# Side-chain swaps in a minibinder against ribonuclease VapC

The target was the bacterial ribonuclease VapC: MVIDTMVFAYALLRVEDRYEQAIAALETVDKIVVPDSLFAELGNVIWQWIQFRQLPLQLGLDTLQDAEALVDVMIPSSQIRDAALRLAVEASHSFYDTLFVATAIQSDTQVLTYDQKLAAKFGDRIILLE

The starting design was an 86-residue minibinder: DILEIILMKYLKRKAPGERITPEQKERAVEEFRGQVSEDLFQALLAYAVAKMSPGGDVDAVRRRYGFSDDELERYVDRLLEMARAQ

Folding the sequences together gives this model.
């Protein structure tokens, strides 16, 4: 299963309203697969929490380490970038999001996400969380 | 708990071909936590994070909690045996 950045963020930052669903979803996943761009995106989310929600820096660093420990397979973006760019152009969708879809296609699996627009465009490659 | 998920993933890495269900591992972790000190359980969680992280600092776990790598690995093996028995 490819896991979207916001699923990690909701689970690891214990976001009210989403935390229990995100944790339960991660508990059911046998193998967590991600593009290496995940860590840049998650790092930026954590930085916003440090900046605007008073998250201590050490907790942010611990969160990144916990995310790294959860990941079973990391796919270098260089392996999937061309496919992701073609998907982004074809679907008129963010390249950052289509990196996850391309990772799922290469790994013969689906993306677990809250993104309704992504689910609408890539249907059978998406498991949508509400 | 995320840290318990990481611990269960370390158990899976140690026994990759075994048919141990997530439910068996979860029950074993709960039983094990009831059998050991809270300090030991926290040390084991930190150990699992370090082992599952590329470049993880296992020596930092020993320095912080006082348990050696060998001790913690023996507890991991015991926990894996408990999961098999579930």
């Amino acid at each position: 299963m490819v896991i979207d950045t916001m699923v990690f963020a909701y689970a690891l930052l214990r976001v009210e309203d989403r935390y229990e669903q995100a944790i339960a979803a991660l508990e059911t996943v046998d193998k967590i697969v991600v593009p290496d761009s995940l860590f840049a995106e998650l790092g930026n989310v954590i930085w916003q929490w440090i900046q605007f929600r008073q998250l201590p820096l050490q907790l942010g660093l611990d969160t990144l380490q916990d995310a790294e420990a959860l990941v079973d397979v990391m796919i270098p973006s260089s392996q999937i970038r061309d496919a992701a760019l073609r998907l982004a152009v074809e679907a008129s969708h963010s390249f950052y999001d289509t990196l996850f879809v391309a990772t799922a296609i290469q790994s013969d699996t689906q993306v677990l996400t809250y993104d309704q627009k992504l689910a609408a465009k890539f249907g059978d490659r998406i498991i949508l969380l509400e | 708990d995320i840290l318990e998920i990481i611990l269960m993933k370390y158990l899976k890495r140690k026994a990759p071909g075994e048919r141990i269900t997530p439910e068996q591992k979860e029950r074993a972790v709960e039983e094990f936590r009831g059998q050991v000190s809270e300090d030991l359980f926290q040390a084991l969680l930190a150990y699992a994070v370090a082992k599952m992280s590329p470049g993880g600092d296992v020596d930092a776990v020993r320095r912080r909690y006082g348990f050696s790598d060998d001790e913690l690995e023996r507890y991991v093996d015991r926990l894996l045996e408990m999961a098999r028995a579930q």

The site combined hydrophobic side chains with several acidic ones. From binder helix 1, Ile2, Ile5 and Ile6 gathered around target Leu70, while Lys9 and Lys12 formed salt bridges with target Asp72 and Asp30, respectively. Binder Val49 and Met52 in helix 3, and Pro54 in the following loop, lay against target Gln65, Ala69 and Glu68, respectively.

All structures and binding effects described here were computed, not measured. Each variant was built on and compared with the incumbent, the best design up to that point.

## E26R

With E26R, predicted binding improved. Glu26, in binder helix 2, had made no lasting target contact, whereas arginine formed a salt bridge with target Glu27. A positive charge probably suited this acidic neighbour better than a negative one. The variant became the incumbent.

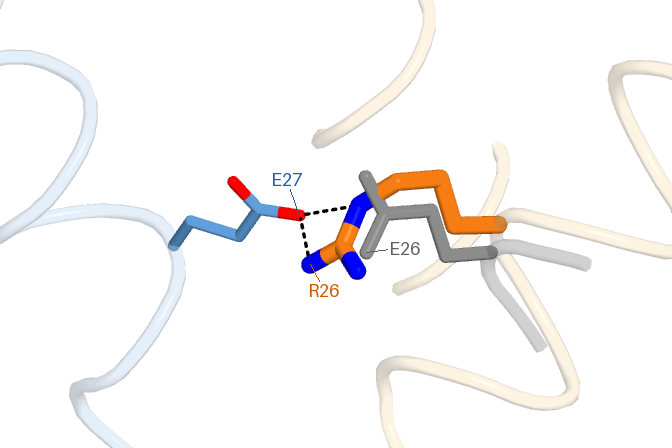
E26R beside target Glu27, with the old side chain in gray, the new one in orange and the target in blue. Here and below, any dashes link polar atoms that lie close in one sampled model; the discussion ignores those that don't recur across predictions.

## I6V+K9Y+S53W+P54K

Our model estimated that I6V+K9Y+S53W+P54K greatly diminished binding. The variant could not be placed reliably on the target, leaving its contacts unknown. Tyrosine removed the charge that had paired binder Lys9 with target Asp72, a plausible cost, but the other swaps also altered interface residues and may have contributed. The incumbent was retained.

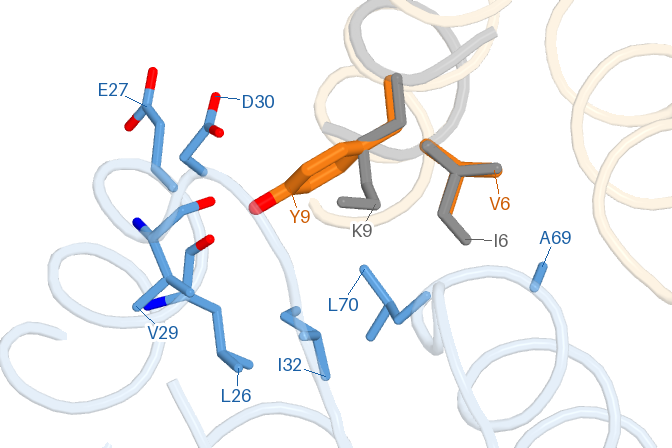
K9Y and I6V laid onto the incumbent's pose, with target residues including Asp30, Ile32, Ala69 and Leu70.

## M52V

The M52V variant's computed affinity was lower than the incumbent's, and the swap was dropped. Valine still touched target Ala69, and elsewhere binder Ile2 gained contact with target Ala11 while binder Lys9 hydrogen-bonded to the backbone of target Leu70. These contacts did not explain the decline, although β-branched valine generally suits a helix less well than methionine.

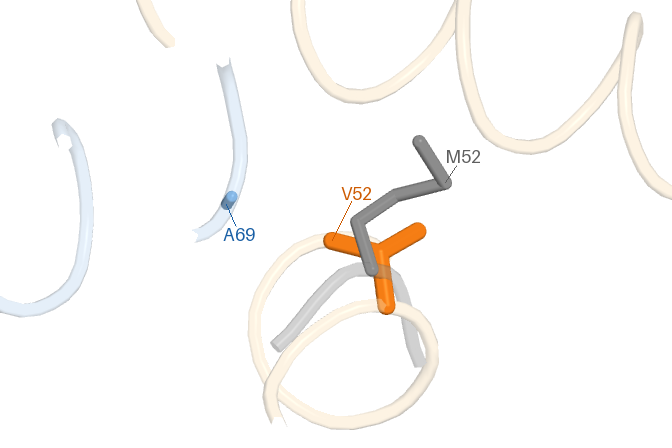
M52V beside target Ala69.

## V29L

Engineered into the incumbent, V29L left predicted binding about the same. Neither valine nor leucine at this position in binder helix 2 engaged the target consistently, in keeping with a neutral result. The swap was not carried forward.

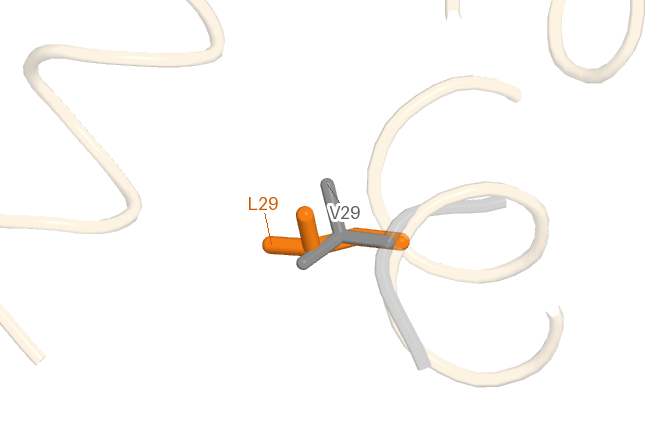
V29L, with no target residue near enough to draw.

## D1M+I2Y+K9N+S53Q

The D1M+I2Y+K9N+S53Q variant was expected to bind far less avidly than the incumbent and was set aside. No dependable bound arrangement emerged. Binder Ile2 had nestled among target Leu12, Ile23 and Leu70, where tyrosine may have fitted poorly, and asparagine lacked the charge that binder Lys9 had offered target Asp72. This variant alone could not separate the swaps' effects.

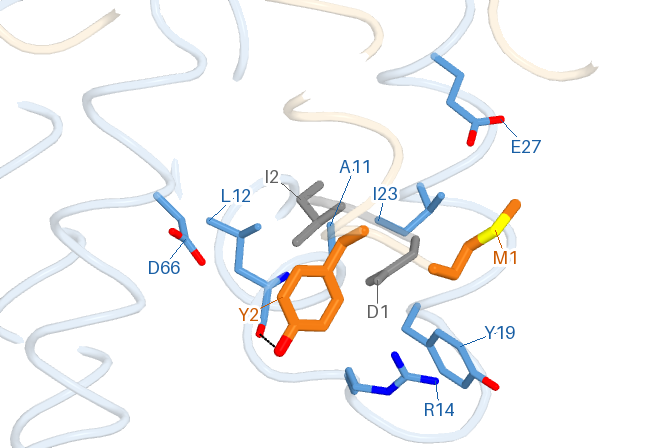
I2Y and D1M, with target residues including Leu12, Arg14, Tyr19 and Ile23.

## K9R

Taken alone, K9R was predicted to give about the same binding as the incumbent, which stayed in place. Arginine preserved the salt bridge with target Asp72, leaned on target Ile32 instead of Leu70, and hydrogen-bonded to the target backbone at Leu26, Val29 and Asp30. The added bonds brought no net gain, suggesting that the shared positive charge mattered more.

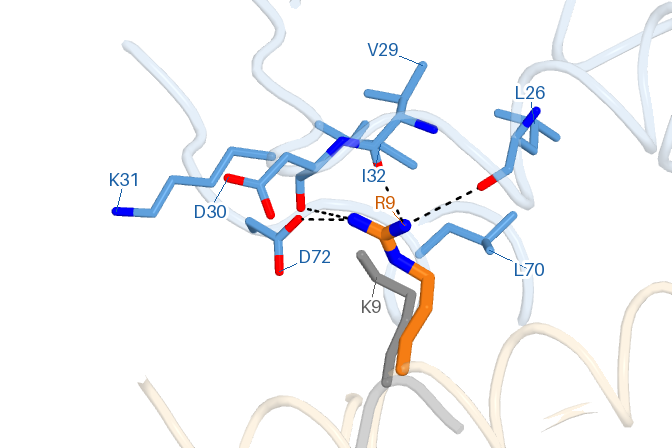
K9R, with target residues including Leu26, Val29, Asp30, Ile32 and Asp72.

## K9N

With K9N, modelled binding weakened sharply, and the swap was rejected. The binder's position on the target became uncertain. Short, neutral asparagine could not reproduce the lysine's salt bridge with target Asp72. Given that arginine was tolerated, this implied a need for a long cationic side chain, and the swap could by itself have accounted for the decline of D1M+I2Y+K9N+S53Q.

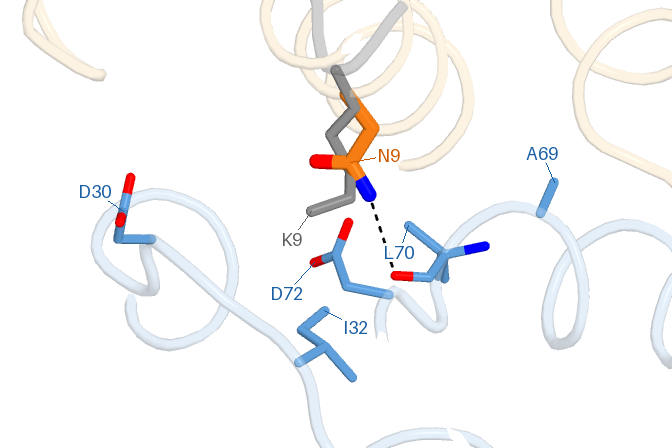
K9N near target Asp30, Ile32, Ala69, Leu70 and Asp72.

## P22L

Our model estimated that P22L boosted binding. Pro22, in binder helix 2, had lacked a persistent target contact, but leucine rested against target Glu27. Glutamate has a nonpolar stretch below its charged tip, and covering it may have supplied the gain. The new incumbent carried P22L+E26R.

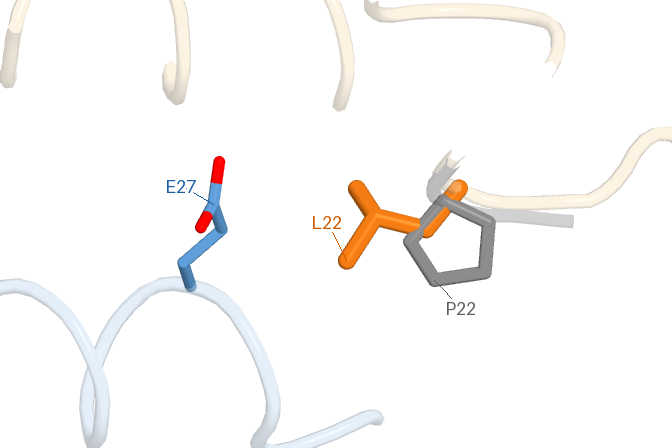
P22L beside target Glu27.

## R33A

The R33A variant's affinity appeared lower than the incumbent's in the prediction, so binder Arg33 was kept. Neither side chain at this helix 2 position held a target contact, but binder Lys12 lost a hydrogen bond to the backbone of target Asp30. The effect may have been indirect, through a shift in the binder or reduced positive charge near an acidic site.

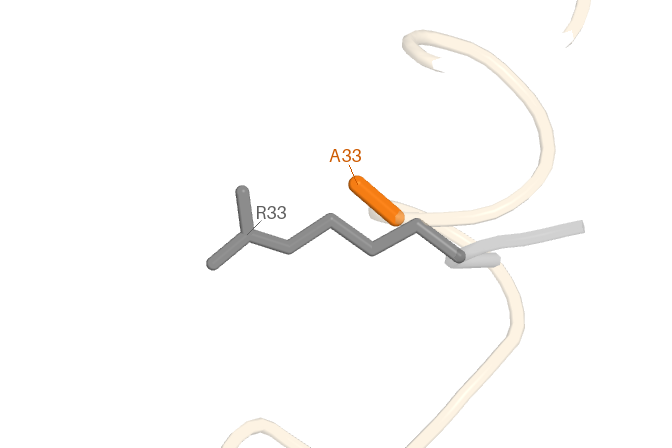
R33A, with no target residue within drawing range.

## I2H

Introduced into the incumbent, I2H greatly loosened predicted binding and was discarded. Histidine kept the contact with target Leu12 and hydrogen-bonded to target Asp66, but no longer met Ile23 or Leu70. The polar bond was apparently poor compensation for the isoleucine's fit in this hydrophobic patch.

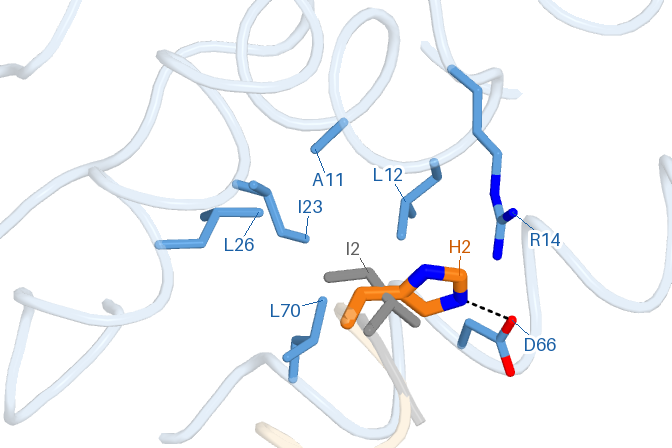
I2H, with target residues including Leu12, Ile23, Asp66 and Leu70.

## M52E

The M52E variant was predicted to bind much less avidly than the incumbent. Like methionine, glutamate lay against target Ala69, but it also brought a negative charge close to target Asp72. Repulsion would explain why it fared worse than uncharged valine at the same position. Binder Met52 was retained.

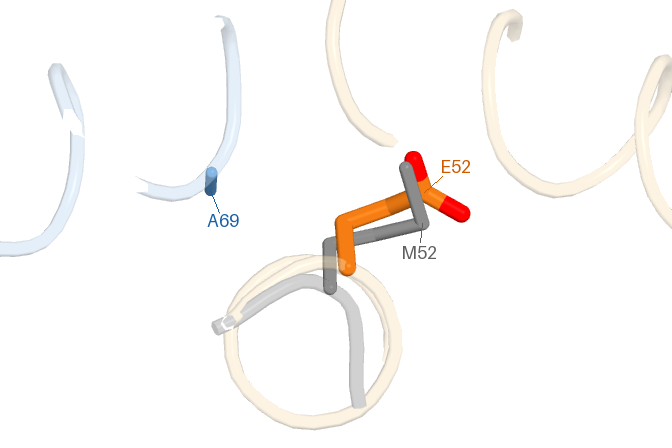
M52E beside target Ala69.

## I6L

On its own, I6L was expected to make binding less tight, and it was not adopted. Leucine maintained the contacts with target Ala69 and Leu70 but lost the one with Asp66. Because the two side chains are isomers, the result pointed to a preference for shape beyond simple hydrophobicity.

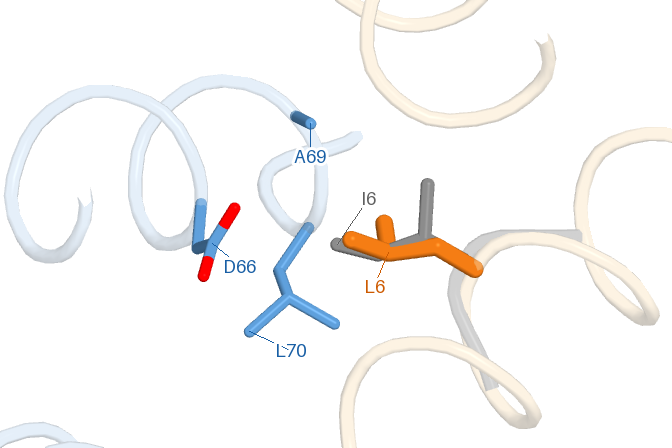
I6L near target Asp66, Ala69 and Leu70.

## D1Q+K9R+L22Y+Q42R

With D1Q+K9R+L22Y+Q42R, computed binding weakened, and the incumbent stood. Binder Gln1 gave up the salt bridge that Asp1 had made with target Arg14 in the incumbent. Binder Arg9 again engaged target Asp72 and the target backbone, Tyr22 touched target Ala24 and Glu27, and Arg42 found no stable partner.

Elsewhere, binder Ile2 lost target Ile23, and binder Lys12 traded its bonds with target Asp30 for hydrogen bonds to the target backbone at Glu27, Thr28 and Val29. The losses may have outweighed the gains, but no single swap could be blamed.

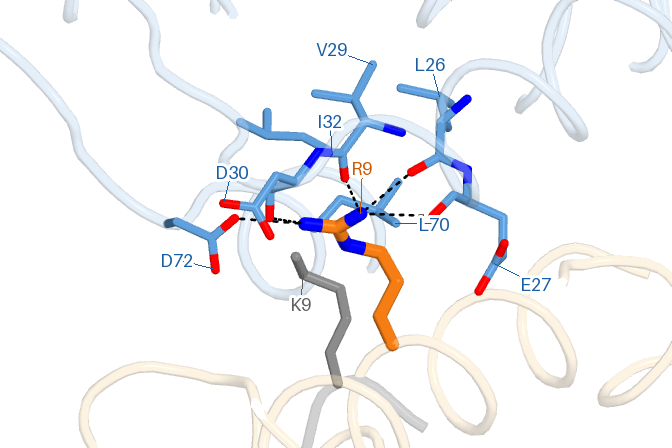
K9R in the combined variant, with target residues including Glu27, Asp30, Ile32 and Asp72.

## I5V+E31R+S53A+L79I

Our model estimated that I5V+E31R+S53A+L79I strengthened binding. Binder Ile5, which by then lay against target Ile23 and Glu27, became a valine touching only Glu27. In the binder loop, Ala53 settled against target Glu68 and Ala69, which serine had merely grazed. Binder positions 31 and 79 had no regular target contact before or after.

Closer loop packing and a more positive overall charge were both plausible contributors, though no swap was tested separately. All four joined P22L+E26R in the new incumbent.

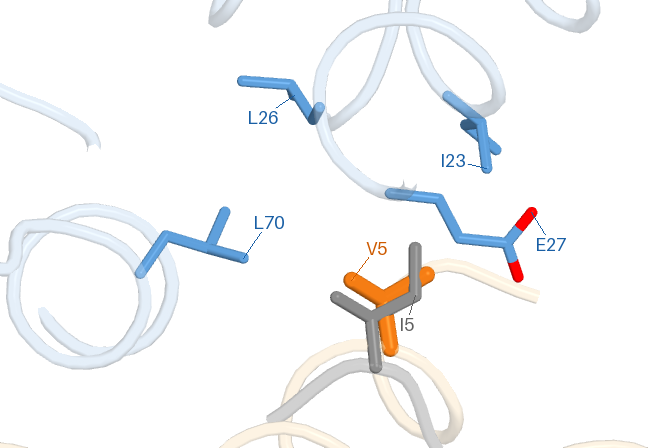
I5V near target Ile23, Leu26, Glu27 and Leu70.

## V49Y

The V49Y variant's modelled affinity was far lower than the incumbent's, and binder Val49 stayed. Valine had touched only target Gln65, whereas tyrosine spread over Gln65, Asp66 and Ala69 and formed hydrogen bonds with the first two. However, binder Ile6 lost target Asp66, and binder Ala53 lost target Ala69. The bulky ring probably gained its contacts by displacing better-fitting neighbours.

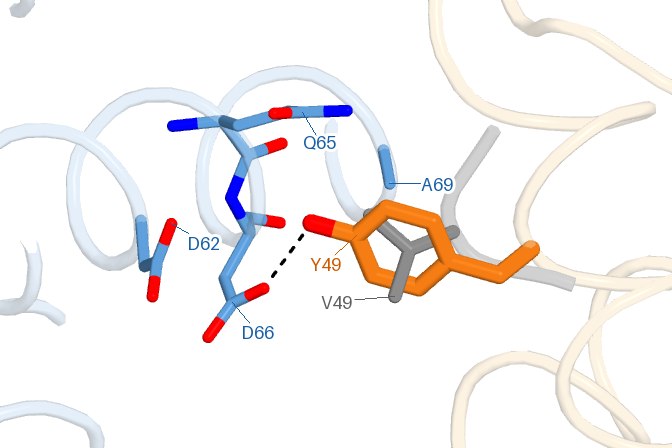
V49Y near target Asp62, Gln65, Asp66 and Ala69.

## V5I+L22P+R26E+A83V

Engineered into the incumbent, V5I+L22P+R26E+A83V severely loosened predicted binding and was not kept. Three swaps restored starting residues around target Glu27. Binder Ile5 still touched it, but Pro22 did not, and Glu26 set a like charge beside it. Binder Met8 also lost contact with it, binder Lys12 lost its hydrogen bond to the backbone of target Asp30, and binder Val83 remained outside the interface. The decline agreed with the earlier individual gains from E26R and P22L, although each swap's share was unresolved.

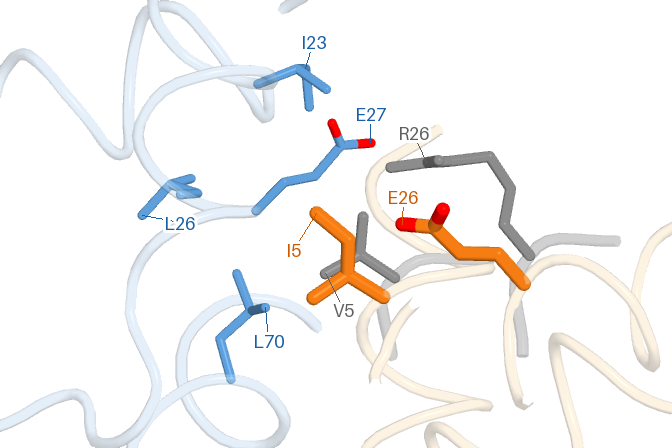
V5I and R26E near target Ile23, Leu26, Glu27 and Leu70.

## V5A

The V5A variant was expected to bind less avidly than the incumbent, so binder Val5 remained. Alanine still touched target Glu27, and the contacts offered no clear explanation. The smaller side chain may simply have buried less surface.

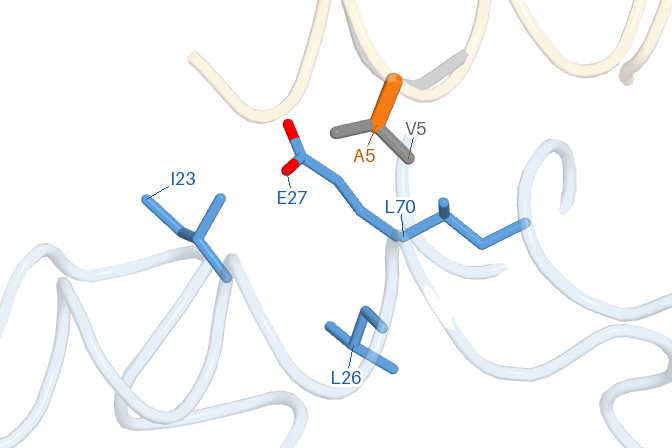
V5A near target Ile23, Leu26, Glu27 and Leu70.

## I5V+P22L+E26R+E31R+S53A+L79I

The best design overall had a confidently modelled interface and was predicted to bind far better than the starting design.

Its sequence was: DILEVILMKYLKRKAPGERITLEQKRRAVERFRGQVSEDLFQALLAYAVAKMAPGGDVDAVRRRYGFSDDELERYVDRILEMARAQ

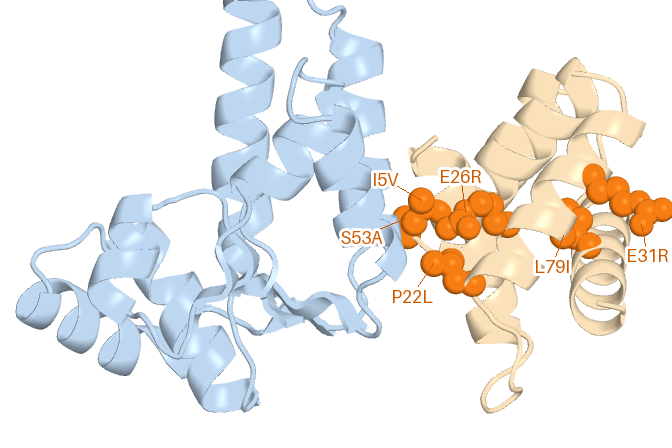
The final complex, with the target in pale blue, the binder in pale orange and side chains that differ from the start as orange spheres.

The predictions favored a binder that met this target's hydrophobic patch with closely fitting aliphatic side chains and its acidic residues with positive charges. Binder helix 1 carried much of the interface, with isoleucine preferred at positions 2 and 6 around target Leu70. Position 9 called for lysine or arginine opposite target Asp72, and binder Lys12, never itself swapped, paired with target Asp30.

Around target Glu27, the favored binder residues were Arg26 for its charge, Leu22 for packing, and valine over alanine at position 5. Along target Gln65, Glu68 and Ala69, the best design placed nonpolar Val49, Met52, Ala53 and Pro54, although Ala53 was tested only in combination.

The predictions disfavored acidic side chains near target Glu27 or Asp72. They also went against a neutral residue at binder position 9, histidine at 2, leucine at 6, a bulky ring at 49, valine at 52, and alanine in place of Arg33. Extra hydrogen bonds brought no predicted benefit when they came at the cost of existing packing or salt bridges.